# Designing a minibinder against FliE

The target was the flagellar hook-basal body complex protein FliE from Betaproteobacteria.

Target sequence: MSGAKLGTPDRAAATTDGGFIDAIGGALDKVSQLQANSSGLSKEFQMENPDVGLEETMIAMQKASLGFQAAVQVRNKVVQAYNDIMNMNV

Starting binder sequence: SLSPAQKKIIKEYKEKTKEMMDEQHKEIVAMIKKVEDPEQKEKLEKRKKILEGNTEEFKEDVKNL

The predicted pose of the binder on its target:
Amino acid sequence: MSGAKLGTPDRAAATTDGGFIDAIGGALDKVSQLQANSSGLSKEFQMENPDVGLEETMIAMQKASLGFQAAVQVRNKVVQAYNDIMNMNV
Amino acid sequence: SLSPAQKKIIKEYKEKTKEMMDEQHKEIVAMIKKVEDPEQKEKLEKRKKILEGNTEEFKEDVKNL
């Protein structure tokens, strides 16, 4: 009577190119966005724009660094997805 | 096995991430030269070391992708 439990796993989400590609693409987009903001503030600070302070610039640089660390975790996401597929065996 | 599309996006990921690491490194070096306050310069030097460590971790993480 419990056959519905096995029939609900979304196999497409675990094996589709779209899910995998979207995960990697999303990480790249986030890092690119944070890096662009960091680069803009860094350049303005170096040009001595009085509206841009050192603290604000260093915070933006730290955010880009944290975004980069998140992008490094792409390998972990790929490994986790592979392990999930292997663990779905009956 | 990975599809051709998956292999392509992984290659793009490696290339773009390496470019961003190089850009962040250049930014930190430029800021170290610009900042005069010794305390803030030391903070930037520590962040440079952290970035360099993260770069090596990235190279190891993607070696087998």

Every structure and binding outcome described here was predicted by computation, and none was measured.

## Helix 1 and the hydrophobic patches

The first design combined I10V and Y13K in the binder's helix 1, and the predicted change in binding was a decrease. In the starting design, I10 rested against target F20, while Y13 lay among target I24, L28, A71 and V74 and hydrogen-bonded to the backbone of A71. The variant could not be placed reliably on the target. A charged lysine probably suited this nonpolar patch poorly, but the shorter valine may also have contributed. The starting design remained the current lead.

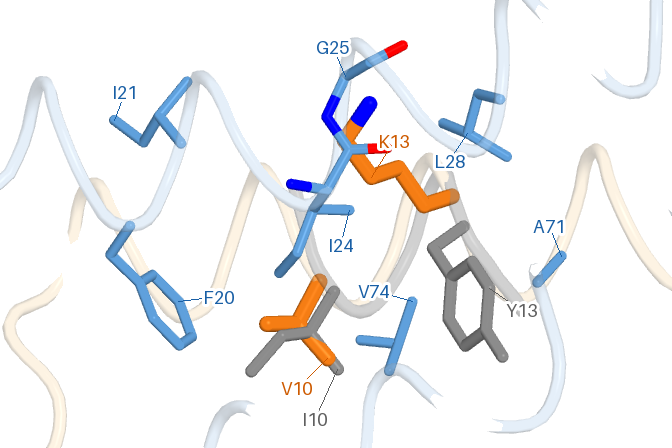
Y13K and I10V laid onto the earlier design's pose near target F20, I24, L28, A71 and V74, with old side chains in gray, new ones in orange and target residues in blue. Dashes in these pictures mark polar contacts in a single prediction; the text goes by what most predictions agree on, which may be fewer bonds.

Under M20L, in the middle of helix 1, predicted binding to the target was far better. The methionine had touched target V31 and S32. Leucine kept both and also reached target Q35 and F68. Its branched, less flexible side chain seemed to fill the space between these residues more fully, which showed how much shape could matter between hydrophobic residues of similar size. This design became the current lead.

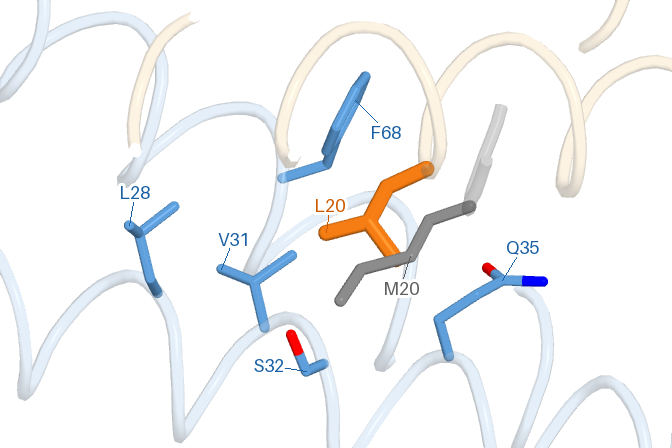
M20L beside target L28, V31, S32, Q35 and F68.

Once K43R and L51R were introduced into helix 2, the binder was predicted to hold the target far more loosely. In the current lead, binder K43 lay against target M58 and binder L51 against target F68. The variant had no dependable bound arrangement. Putting a charge in place of the leucine beside F68 was the likelier cause, since lysine to arginine is a mild exchange, but neither mutation was tested alone. Both were dropped.

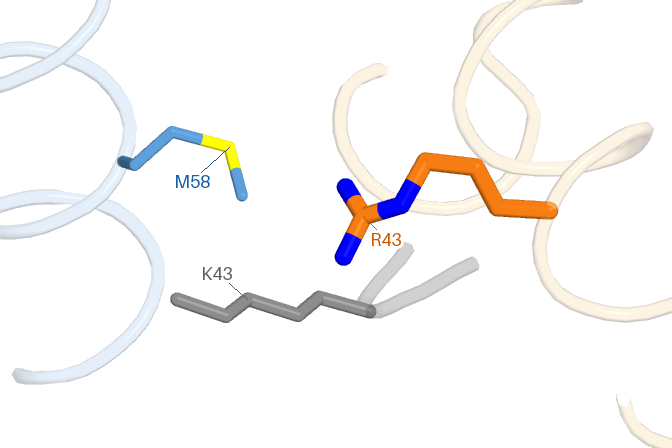
K43R laid onto the earlier design's pose next to target M58.

The Y13F and Q40D mutations together boosted predicted affinity for the target. In helix 1, Y13 had touched target I24, L28 and R75 and hydrogen-bonded to the backbone of A71. Phenylalanine gave up that bond and sat against I24, A71, V72 and R75, suggesting that the ring mattered more than the hydroxyl. In helix 2, D40 touched target L54 as the glutamine had. Elsewhere, binder S1 gained a backbone hydrogen bond to target Y82, and binder L2 and V35 met target F20 and F45, respectively. Neither mutation could be credited alone, and both joined M20L in the current lead.

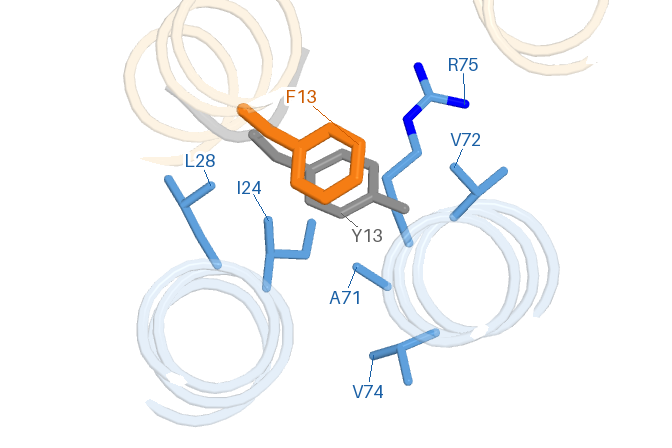
Y13F among target I24, L28, A71, V72, V74 and R75.

## The N-terminal edge

For S3E in the N-terminal loop with D40N in helix 2, the computed change in binding was a decrease. S3 had hydrogen-bonded to target D17, whereas glutamate found no lasting partner, perhaps because the negative charges repelled each other. N40 kept target L54 and added M58. Binder E27 and N54 also lost their respective hydrogen bonds to target S39 and Q69, and binder V35 left target F45. The mutations' effects could not be separated, and neither was kept.

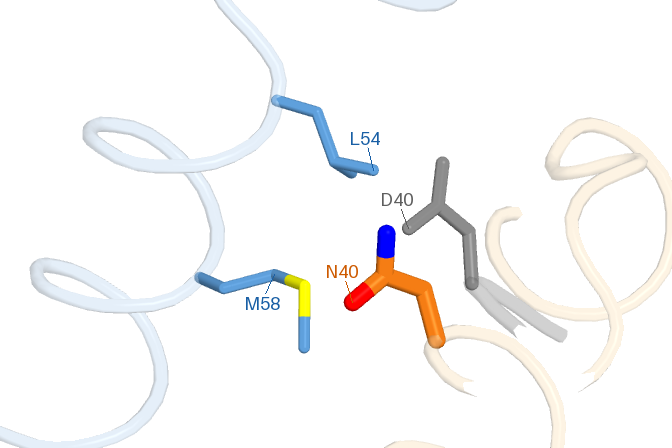
D40N next to target L54 and M58.

With S1Y, at the very start of the binder, modelled binding was worse. The backbone hydrogen bond from S1 to target Y82 disappeared, and the tyrosine only grazed Y82 and I85. Some contacts formed elsewhere, including binder I10 with target V78, but binder L2, F13 and F58 lost target F20, R75 and V72, respectively. The large ring apparently found no pocket to make up for these losses. The current lead kept S1.

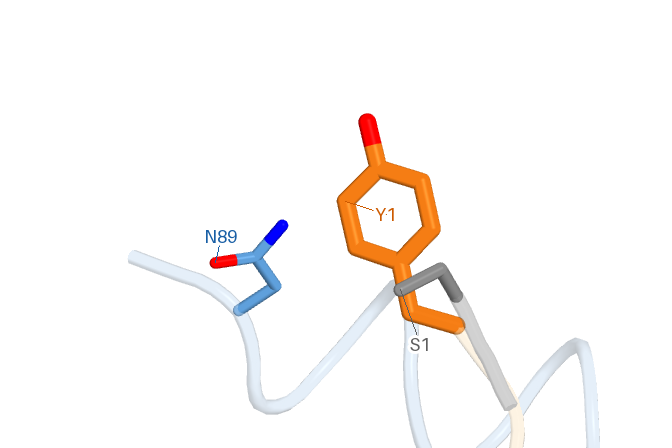
S1Y shown with target N89.

Once Q6H was made near the start of helix 1, the binder was expected to bind more loosely. Glutamine had hydrogen-bonded to target D17 and touched F20 and Y82. Histidine lay against D17, F20 and I21 without that bond, and the hydrogen bonds from binder S3 to target D17 and from binder S1 to target Y82 also vanished. The ring seemed a poor substitute for a flexible amide in this polar network, so Q6 stayed.

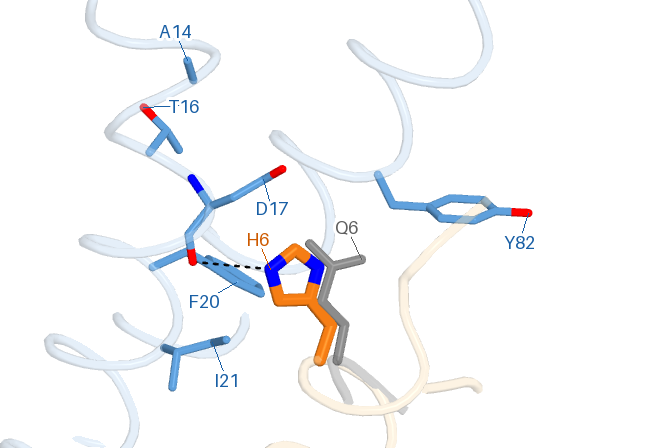
Q6H near target D17, F20, I21 and Y82.

## The end of helix 2 and the polar centre

The D61A mutation, late in helix 2, raised predicted affinity for the target. Aspartate had touched target V72 and formed no salt bridge with nearby R75, while alanine rested against R75. Binder Q6, I10 and F13 gained contacts with target D17, V78 and A27, respectively, although binder S1, L2 and F13 lost others. A small, uncharged residue that favors helices may have sat more comfortably here than a carboxylate beside a valine. D61A was carried into the current lead.

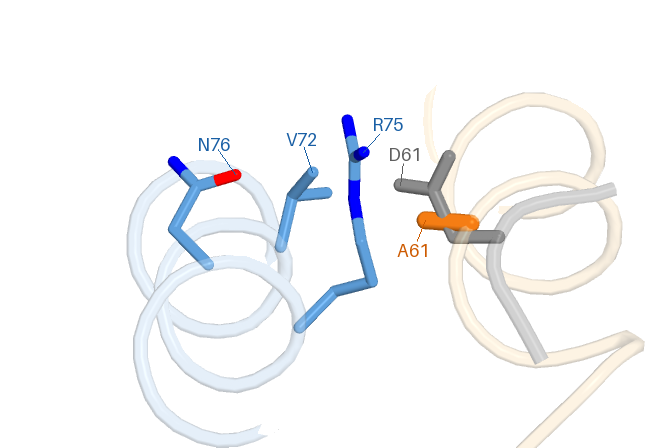
D61A beside target V72, R75 and N76.

The predicted effect of Q24N, in helix 1, was a large decrease in binding. Like glutamine, asparagine hydrogen-bonded to target Q35 and touched F68, and it also leaned against Q35. The contacts therefore did not explain the drop. A side chain shorter by one carbon might have reached the same partners only with poorer geometry. The current lead retained Q24.

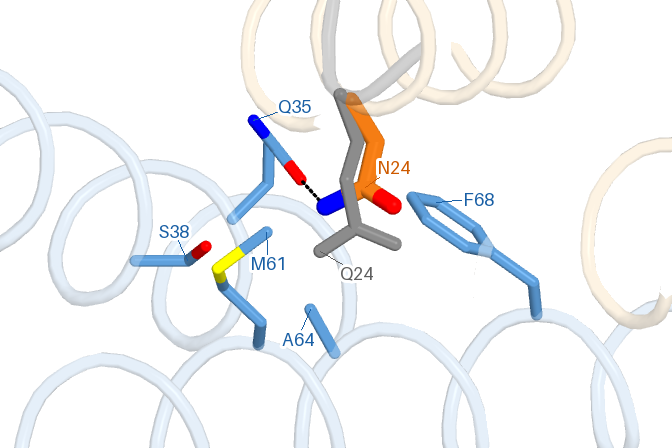
Q24N among target Q35, S38, M61, A64 and F68.

Under E27D, a turn further along helix 1, computed binding was essentially unaffected. Glutamate had hydrogen-bonded to target Q35 and S39. Aspartate lost the bond to Q35 but kept the one to S39 and still lay against S39 and S42, while binder Q24 picked up target M61. This polar surface appeared to accept either length of acid. With no clear gain, the mutation was not carried forward.

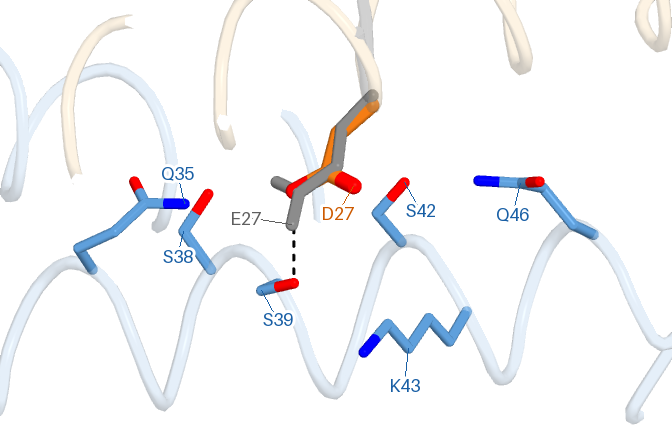
E27D facing target Q35, S38, S39 and S42.

With A61L in place in helix 2, the binder was predicted to bind far more loosely. Leucine kept alanine's contact with target R75 and added V72, but binder E57 and F58 both lost their hold on V72. The bulkier residue may have crowded its neighbors off the target, and a new hydrogen bond from binder Q24 to the backbone of target M61 evidently did not compensate. Alanine, the smallest residue tried at this position, stayed.

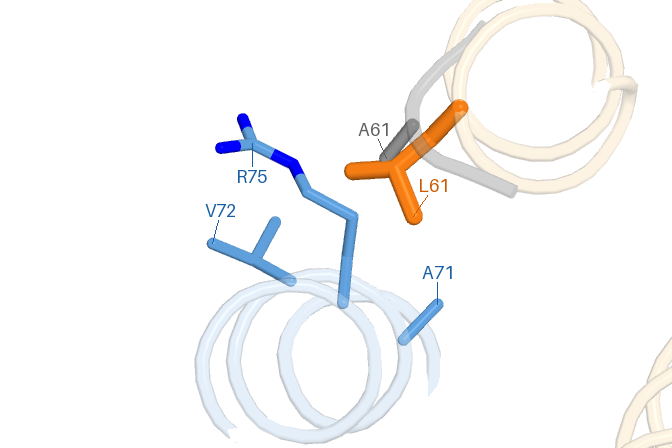
A61L next to target A71, V72 and R75.

Pairing E27D in helix 1 with I50Q in helix 2 left predicted affinity about the same. D27 again held target S39 and S42 without bonding to Q35, and this time it formed a salt bridge with target K43. Binder position 50 only brushed target Q69, whether as isoleucine or glutamine. The salt bridge brought no evident net benefit, possibly because water competes well for exposed charges. The current lead was unchanged.

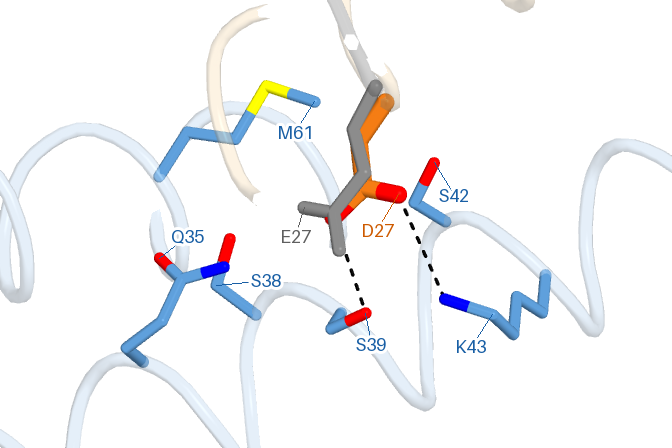
E27D with target Q35, S39, S42 and K43.

## Side-chain packing along both helices

For F58H, in helix 2, the modelled change in binding was a large decrease. Phenylalanine had covered target A71 and V72, whereas histidine scarcely reached V72. Helix 1 contacts shifted too: binder F13 traded target A27 and V74 for R75, and binder T17 met target F68 as binder Q24 left it. The smaller, more polar ring probably matched this nonpolar surface badly. F58 was retained.

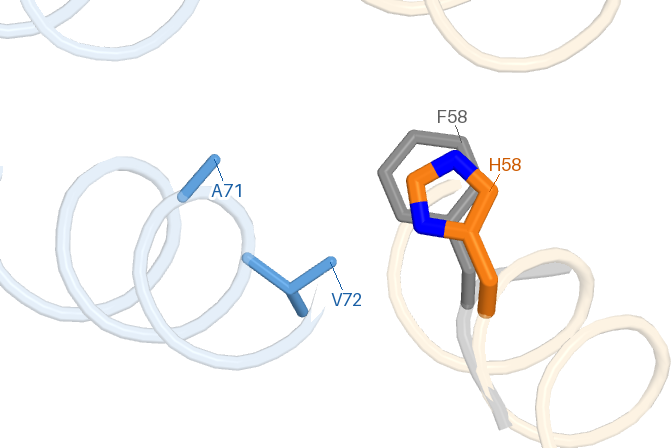
F58H beside target A71 and V72.

Under I10L and E23Q, both in helix 1, predicted binding was about the same. Leucine kept isoleucine's contact with target V78 but lost F20, which binder L2 now touched. E23 had only skimmed target Q35 and S39, while glutamine hydrogen-bonded to S39. Both mutations may have been neutral, or a small loss may have offset a small gain. Neither entered the current lead.

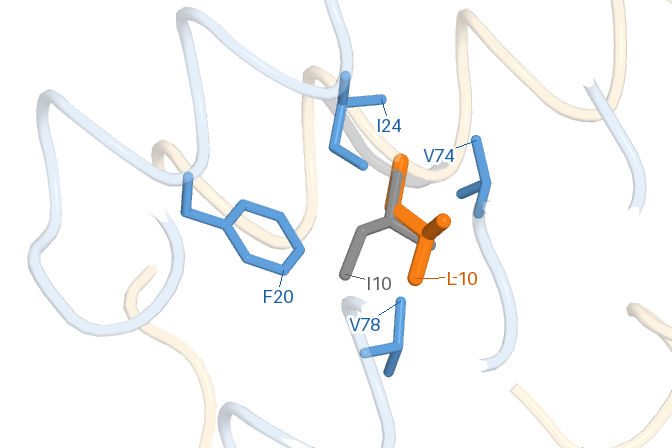
I10L among target F20, I24, V74 and V78.

Once R47Q was introduced into helix 2, the binder was expected to bind much as before. Arginine had stretched along target M58 and Q62, whereas glutamine made only glancing contact with target M61 and Q62. Binder Q24 and E27 lost their hydrogen bonds to target Q35, but E27 gained one to target S42 and a contact with target K43. The polar centre seemed able to exchange partners at little cost. The current lead kept R47.

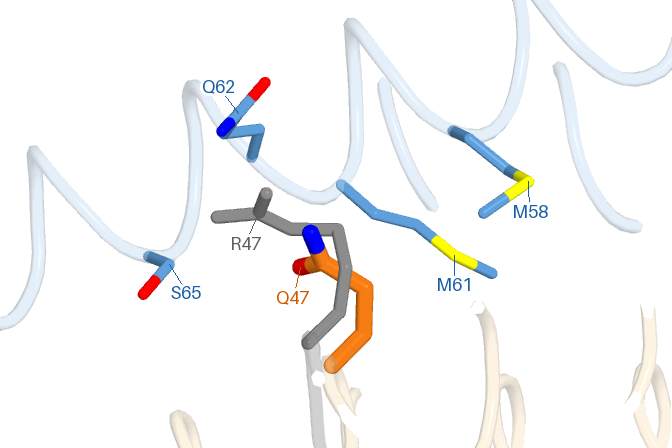
R47Q near target M58, M61, Q62 and S65.

The S3T and I10P mutations, in the N-terminal loop and helix 1, severely compromised predicted affinity. S3 had hydrogen-bonded to target D17, and I10 had touched target F20 and V78. Neither replacement held a stable contact, and binder Q6 also lost target D17 and F20. Proline lacks the backbone hydrogen that a helix needs, so it probably distorted this end of the binder, although threonine's share was not isolated. Both mutations were discarded.

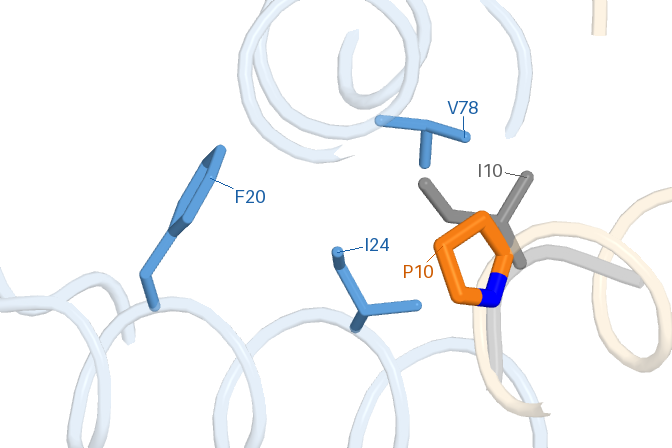
I10P beside target F20, I24 and V78.

## The whole interface

The best design overall carried Y13F, M20L, Q40D and D61A. It was predicted to bind far better than the starting design, and its interface was modelled with confidence.

Final binder sequence: SLSPAQKKIIKEFKEKTKELMDEQHKEIVAMIKKVEDPEDKEKLEKRKKILEGNTEEFKEAVKNL

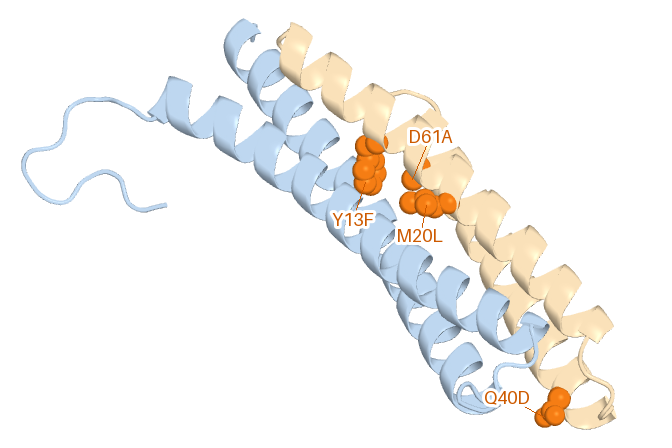
The whole final complex, with the target in pale blue, the binder in pale orange and the side chains that differ from the start as orange spheres.

The predictions favored a long hydrophobic binder face with closely fitted side chains. The clearest gains came from leucine at binder position 20, between target V31 and F68, and alanine at position 61, against target R75. Phenylalanine suited position 58 over target A71 and V72. Paired mutations also pointed, less certainly, to an aromatic ring at 13, isoleucine or leucine at 10, and leucine at 51. Binder M31 lay against target F45, T57 and M61 but was never varied.

Among the binder's polar residues, the predictions favored glutamine at 24, near target Q35 and F68, and glutamine at 6, probably with serine at 3, for hydrogen bonds to target D17. Binder positions 23, 27, 47 and 50 tolerated the polar replacements tried. The changes they argued against were a shorter side chain at 24, bulk at 61, histidine at 6 or 58, and tyrosine at 1. On the evidence of paired mutations only, they also disfavored positive charge at 13 or 51, an acid at 3, and proline within helix 1.